# Nanobody substitutions against a YtzH-like protein

The target is a YtzH-like family protein from Bacillaceae.

Target sequence: MPINEKHKLSLLVDILKNQVEQQYMTTDEYDQISRLTSSLLHEGNLDQTLKQTFTSIQEQHYGNAHHFNQNDVEHWVETIQQYQSNDNNS

Starting nanobody, numbered sequentially along the chain: QVQLQESGGGLVQAGGSLRLSCAASGIILGIANAAWYRQTPGKQRERIAIIWSDGYTGYVDSVKGRFTISRDDAKNTMYLQMNSLIPEDTAVYYCNLGRAGYSGIERFWGRGTQVTVSS

Nothing here is measured: every structure and every effect on binding is a computed prediction.

## Round 1

Q: What does S103->L do in the binder's CDR3?

A: It is predicted to destabilize the complex severely, so serine stays. S103 only grazes target H75, yet with leucine the model finds no reliable binding arrangement. So faint a contact does not explain the loss.

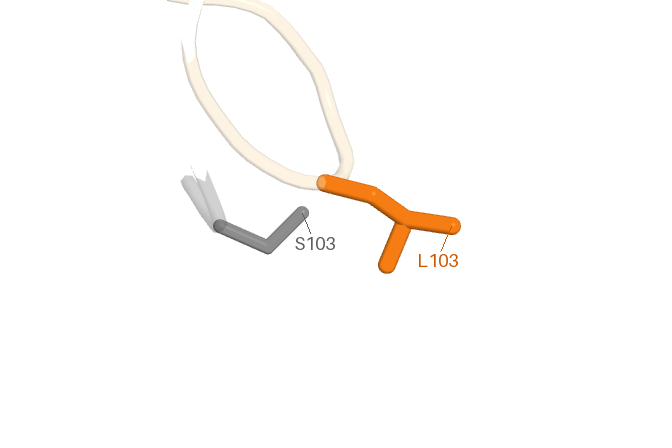
S103->L overlaid on the earlier pose, with the old side chain gray and the new one orange; target residues, blue in close-ups, are too distant to appear here. Only one of the repeated predictions is pictured each time, with dashes for its possible hydrogen bonds; the text goes by what most predictions agree on, which may be fewer bonds.

## Round 2

Q: How does G58->D in CDR2 fare?

A: Predicted affinity falls sharply, and glycine is kept. G58 lies at the fringe of target E21, and the variant cannot be placed with confidence. Aspartate may bring a negative charge too near that glutamate.

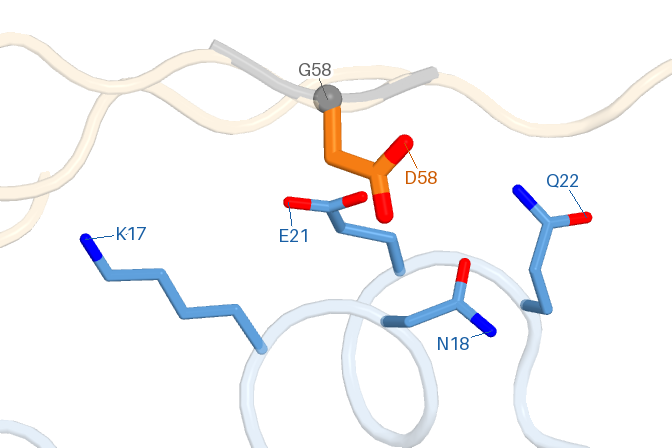
G58->D overlaid on the earlier pose, with target K17, N18, E21 and Q22.

## Round 3

Q: What follows from R107->H in CDR3?

A: The variant is predicted to bind far worse and is dropped. R107 hydrogen-bonds to target N71 and forms a salt bridge with target E74, whereas histidine yields no dependable pose. Shorter and mostly uncharged, it is probably a poor partner for E74.

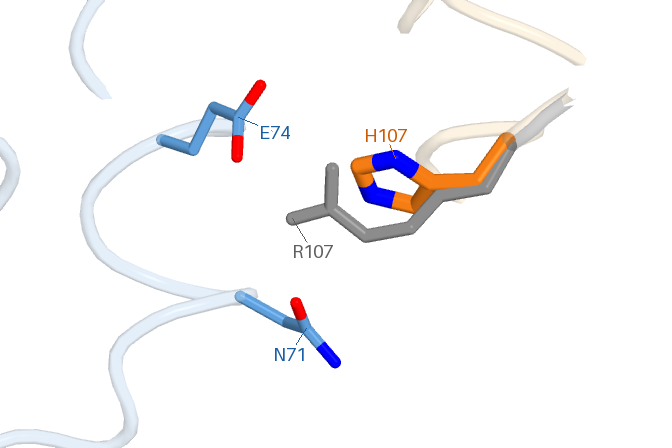
R107->H overlaid on the earlier pose, with target N71 and E74.

## Round 4

Q: What is the effect of W52->Y in CDR2?

A: Predicted binding is much weaker, so tryptophan remains. W52 rests against target K17, V20, E74 and V77 and hydrogen-bonds to E21. The tyrosine variant has no trustworthy pose, perhaps because a single ring cannot cover this broad patch.

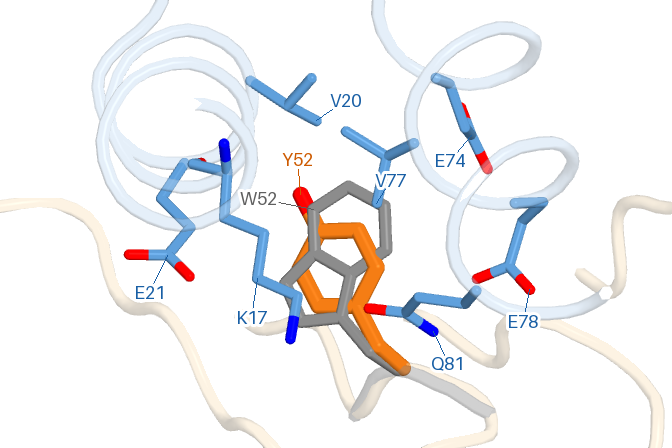
W52->Y overlaid on the earlier pose, with target residues including K17, V20, E21, E74 and V77.

## Round 5

Q: How does Y59->S in CDR2 compare?

A: Predicted affinity is essentially unchanged, and the substitution is not adopted. Y59 brushes target E21 and Q22, while S59 makes a backbone hydrogen bond to Q22. The aromatic ring seems to contribute little.

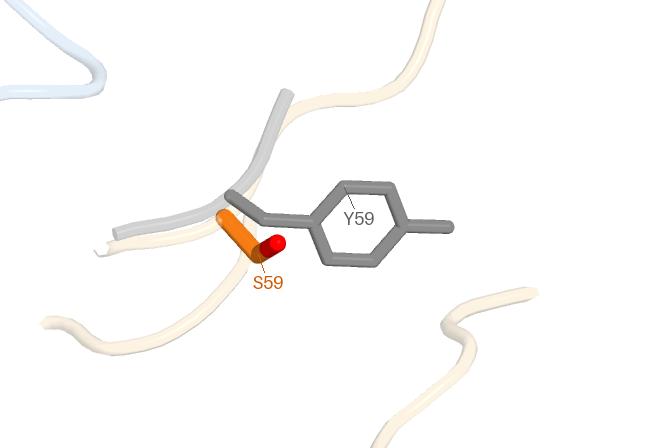
Y59->S, with no target residue near enough to draw.

## Round 6

Q: What happens with S103->D in CDR3?

A: It ranks far lower and is discarded. Serine's light touch on target H75 gives way to an uncertain pose. Since leucine and aspartate both fare badly, the loop may need a small residue here, though the contacts cannot show that.

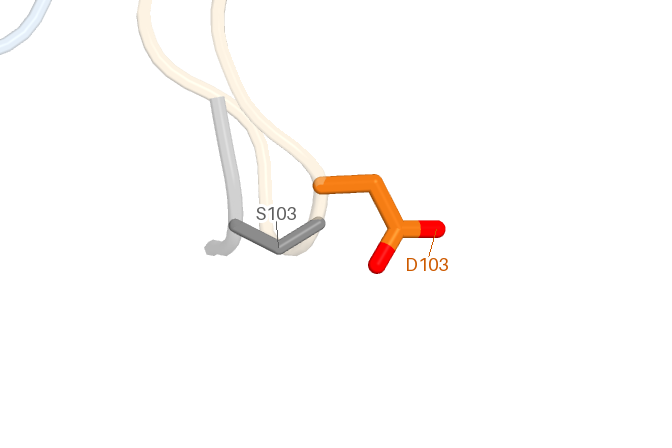
S103->D overlaid on the earlier pose, with no target residue in drawing range.

## Round 7

Q: What does I105->V do in CDR3?

A: Predicted affinity drops steeply, so isoleucine stays. I105 nestles against target N71, E74 and H75, and the valine variant has no convincing placement. Valine is just one carbon smaller, which suggests a close fit matters.

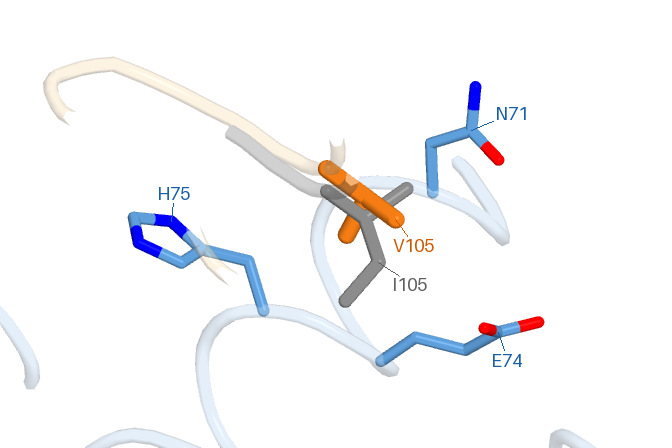
I105->V, with target N71, E74 and H75.

## Round 8

Q: And I105->R at the same binder position?

A: This is predicted to destabilize the complex greatly and is set aside. Isoleucine's packing on target N71, E74 and H75 is replaced by no reliable pose. Despite the nearby glutamates, a flexible, charged chain apparently cannot stand in for a well-fitted hydrophobic one.

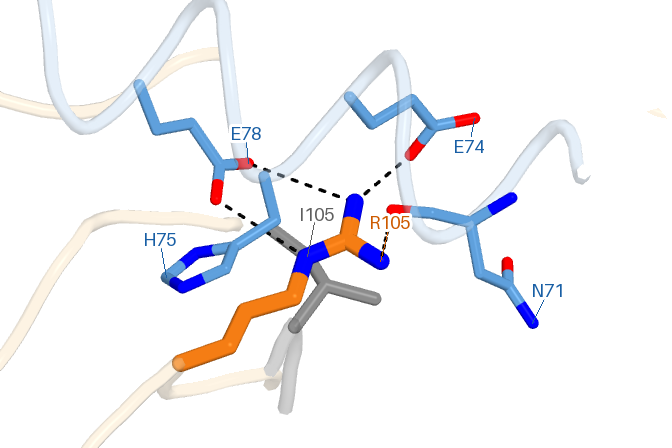
I105->R, with target N71, E74, H75 and E78.

## Round 9

Q: How does S53->Y in CDR2 turn out?

A: The design is predicted to bind much worse, and serine is retained. S53 hydrogen-bonds to target E78 and Q81, but with tyrosine the model cannot settle on a complex. The ring is probably too bulky to sit so near the target helix.

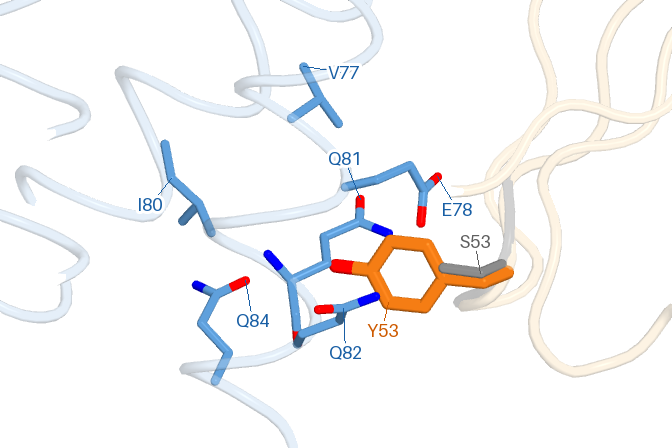
S53->Y overlaid on the earlier pose, with target residues including V77, E78, Q81 and Q82.

## Round 10

Q: What comes of W52->F in CDR2?

A: Predicted binding is weaker, so tryptophan stays. F52 still meets target K17, V20 and V77 but loses the packing on E74 and the hydrogen bond to E21. As with tyrosine, the smaller ring seems to cover too little.

Other contacts shift too. Binder Y59 and A100 gain backbone hydrogen bonds to target E21 and E78, respectively, and binder K64 forms a salt bridge with E21. Binder N33 loses its bond to E74 and its packing on E78, and binder S53 loses its bond to E78.

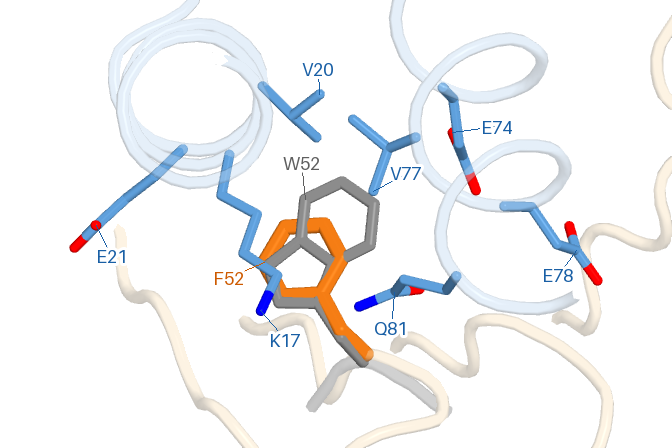
W52->F, with target residues including K17, V20, E21, E74 and V77.

## Round 11

Q: What is the effect of N33->V in CDR1?

A: Predicted affinity rises, and this becomes the best design so far. N33 hydrogen-bonds to target E74 and lies against E74 and E78. V33 keeps only the E78 contact, while binder W52 now also reaches E78. Glutamate has a nonpolar stem, and compact packing against it may be worth more than the lost hydrogen bond.

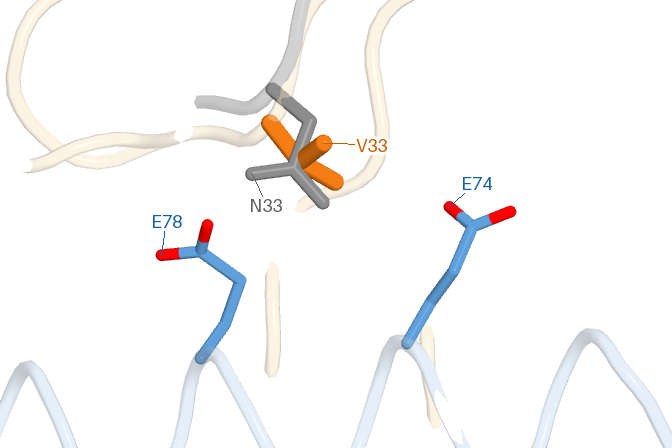
N33->V, with target E74 and E78.

## Round 12

Q: With binder V33 in place, what does I105->V do?

A: It ranks far lower than the best design so far and is dropped. Valine still touches target H75 but no longer N71 or E74. Binder R47 also loses its packing on target V20, and binder W52 its hydrogen bond to target E21. Isoleucine's extra reach appears to help seat the wider interface.

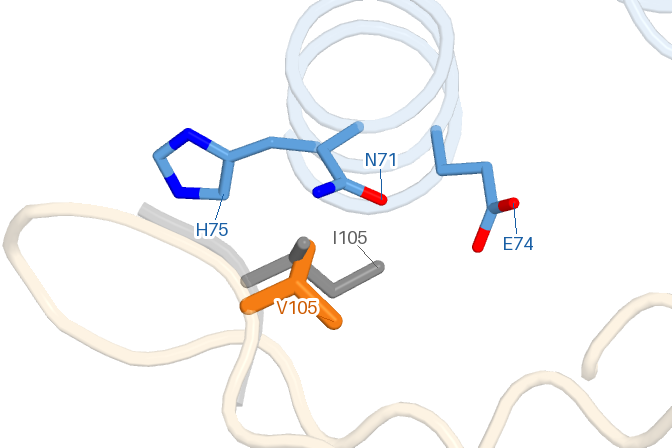
I105->V in the V33 design, with target N71, E74 and H75.

## Round 13

Q: How does D54->Q in CDR2 fare?

A: The variant is predicted to bind far worse, so aspartate remains. D54 forms a salt bridge with target K17 and leans on target Q81, while glutamine leaves the pose undetermined. Losing the negative charge opposite the lysine is a likely cause.

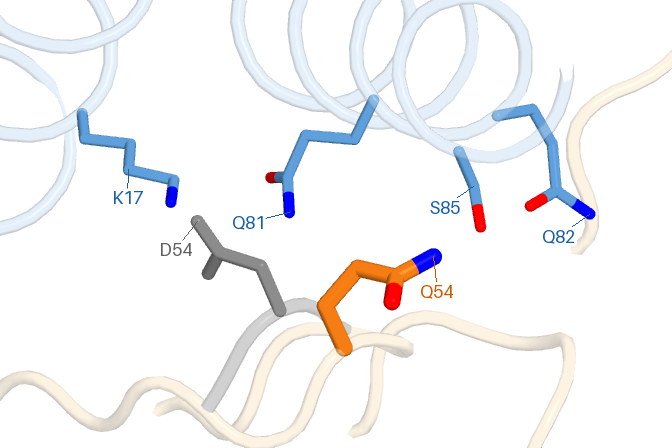
D54->Q, with target K17, Q81, Q82 and S85.

## Round 14

Q: What follows from S53->N in CDR2?

A: Predicted affinity falls a long way, and serine is kept. S53 hydrogen-bonds to target E78 and Q81, with a backbone bond to E78 as well, whereas N53 merely skims Q81. Binder D54 trades its packing on Q81 for a hydrogen bond, and binder W52 loses contact with E78. Even asparagine seems too large here.

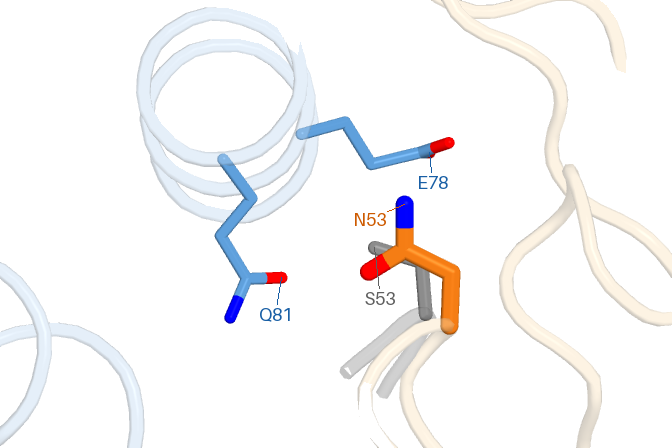
S53->N, with target E78 and Q81.

## Round 15

Q: What happens with G104->S in CDR3?

A: It ranks about the same, and glycine stays. G104 makes only marginal contact with target H75, while S104 forms a backbone hydrogen bond to it. As in round 5, a new backbone bond brings no clear predicted gain.

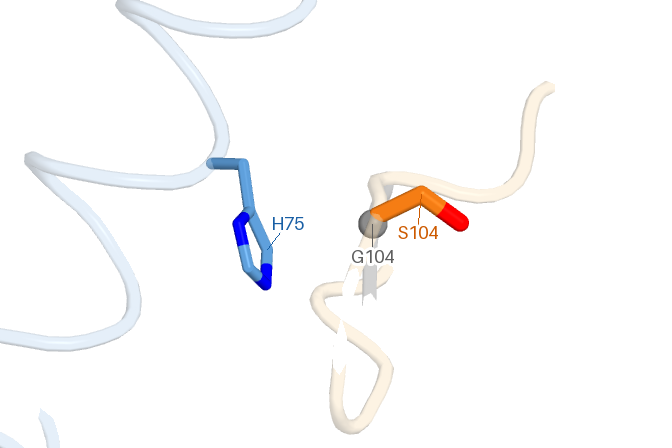
G104->S, with target H75.

## Round 16

Q: How does V33->R in CDR1 compare?

A: Predicted binding is far weaker, so valine is retained. Like valine, R33 lies against target E78, and it adds a salt bridge to target E74. The contacts alone do not explain the drop. Arginine may crowd binder R47 and R107, positive residues already paired with E74.

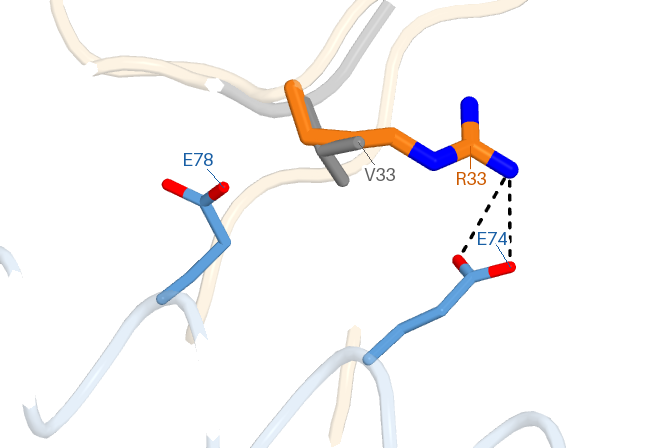
V33->R, with target E74 and E78.

## Round 17

Q: What does R107->H do in the V33 design?

A: It is predicted to destabilize the complex and is not kept. H107 preserves the hydrogen bond to target N71 but loses the salt bridge to target E74, and binder R47 slips off target V20. This suggests the charge pairing matters more than the N71 bond.

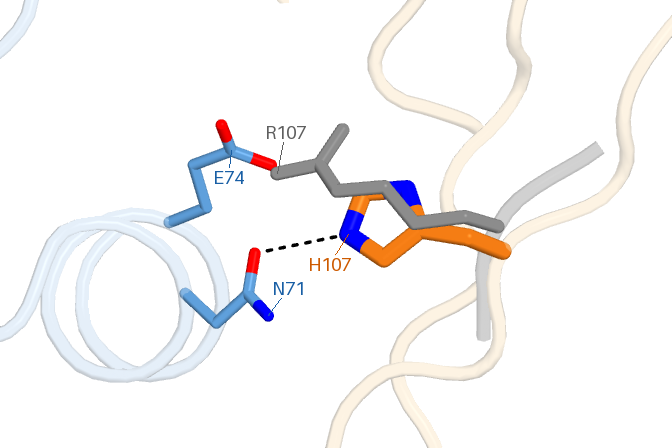
R107->H in the V33 design, with target N71 and E74.

## Round 18

Q: What comes of R107->N in CDR3?

A: This variant ranks far lower and is discarded. Where arginine engages target N71 and E74, asparagine gives no credible pose. Being short and neutral, it presumably cannot replace the salt bridge.

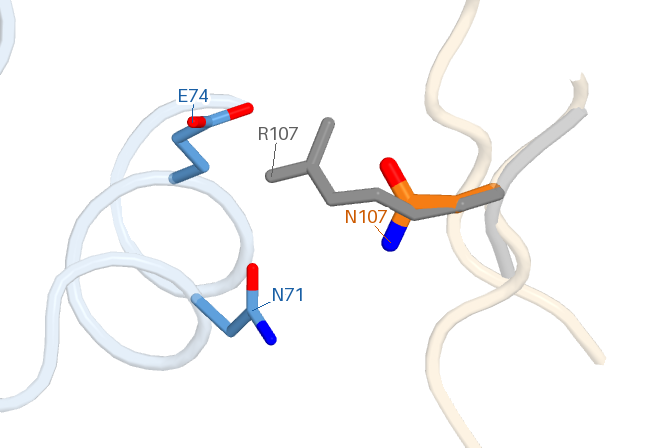
R107->N overlaid on the earlier pose, with target N71 and E74.

## Round 19

Q: What is the effect of R107->K in CDR3?

A: It is predicted to stabilize the complex and is carried forward. K107 gives up arginine's hydrogen bond to target N71 but keeps the salt bridge to target E74, supporting the idea that charge is the key. The contacts do not reveal why lysine outranks arginine, though its smaller tip may fit more easily.

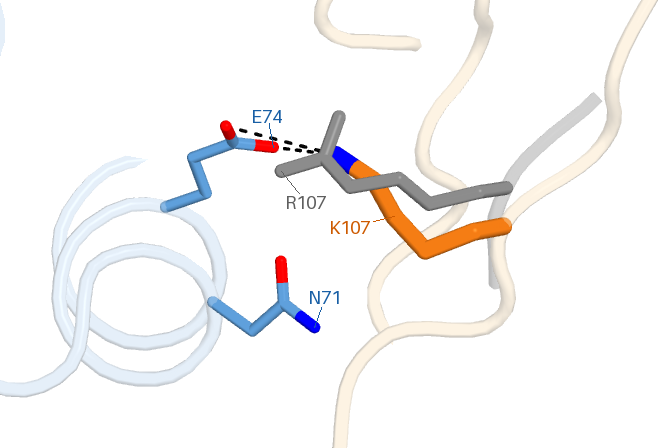
R107->K, with target N71 and E74.

## What the predictions favor

The best design overall combines N33->V and R107->K. It is predicted to bind far better than the starting nanobody, with moderate confidence in the modelled interface.

Final sequence: QVQLQESGGGLVQAGGSLRLSCAASGIILGIAVAAWYRQTPGKQRERIAIIWSDGYTGYVDSVKGRFTISRDDAKNTMYLQMNSLIPEDTAVYYCNLGRAGYSGIEKFWGRGTQVTVSS

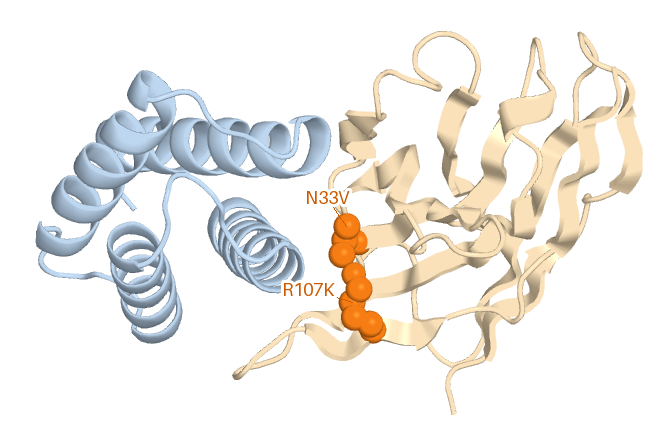
The whole final complex, with the target pale blue, the binder pale orange and the side chains that differ from the start as orange spheres.

On this largely helical site, the predictions favor charges that complement the target: lysine at binder position 107 for target E74, and aspartate at 54 for target K17. Binder framework residue R47 also pairs with E74 and contacts target V20, but is never varied.

Packing calls for particular shapes. Tryptophan at binder position 52 spans target K17, V20, E74, V77 and E78. Isoleucine at 105 fits against target N71, E74 and H75, and compact valine at 33 rests on E74 and E78 in the final model. Position 53 favors a small serine that hydrogen-bonds to target E78 and Q81.

The predictions argue against smaller rings at binder position 52, larger residues at 53, valine or arginine at 105, and loss of charge at 54 or 107. They also disfavor arginine at 33, despite its extra salt bridge. Even lightly contacting positions need care: serine is tolerated at 59 and 104, but G58 and S103 are best left as they are.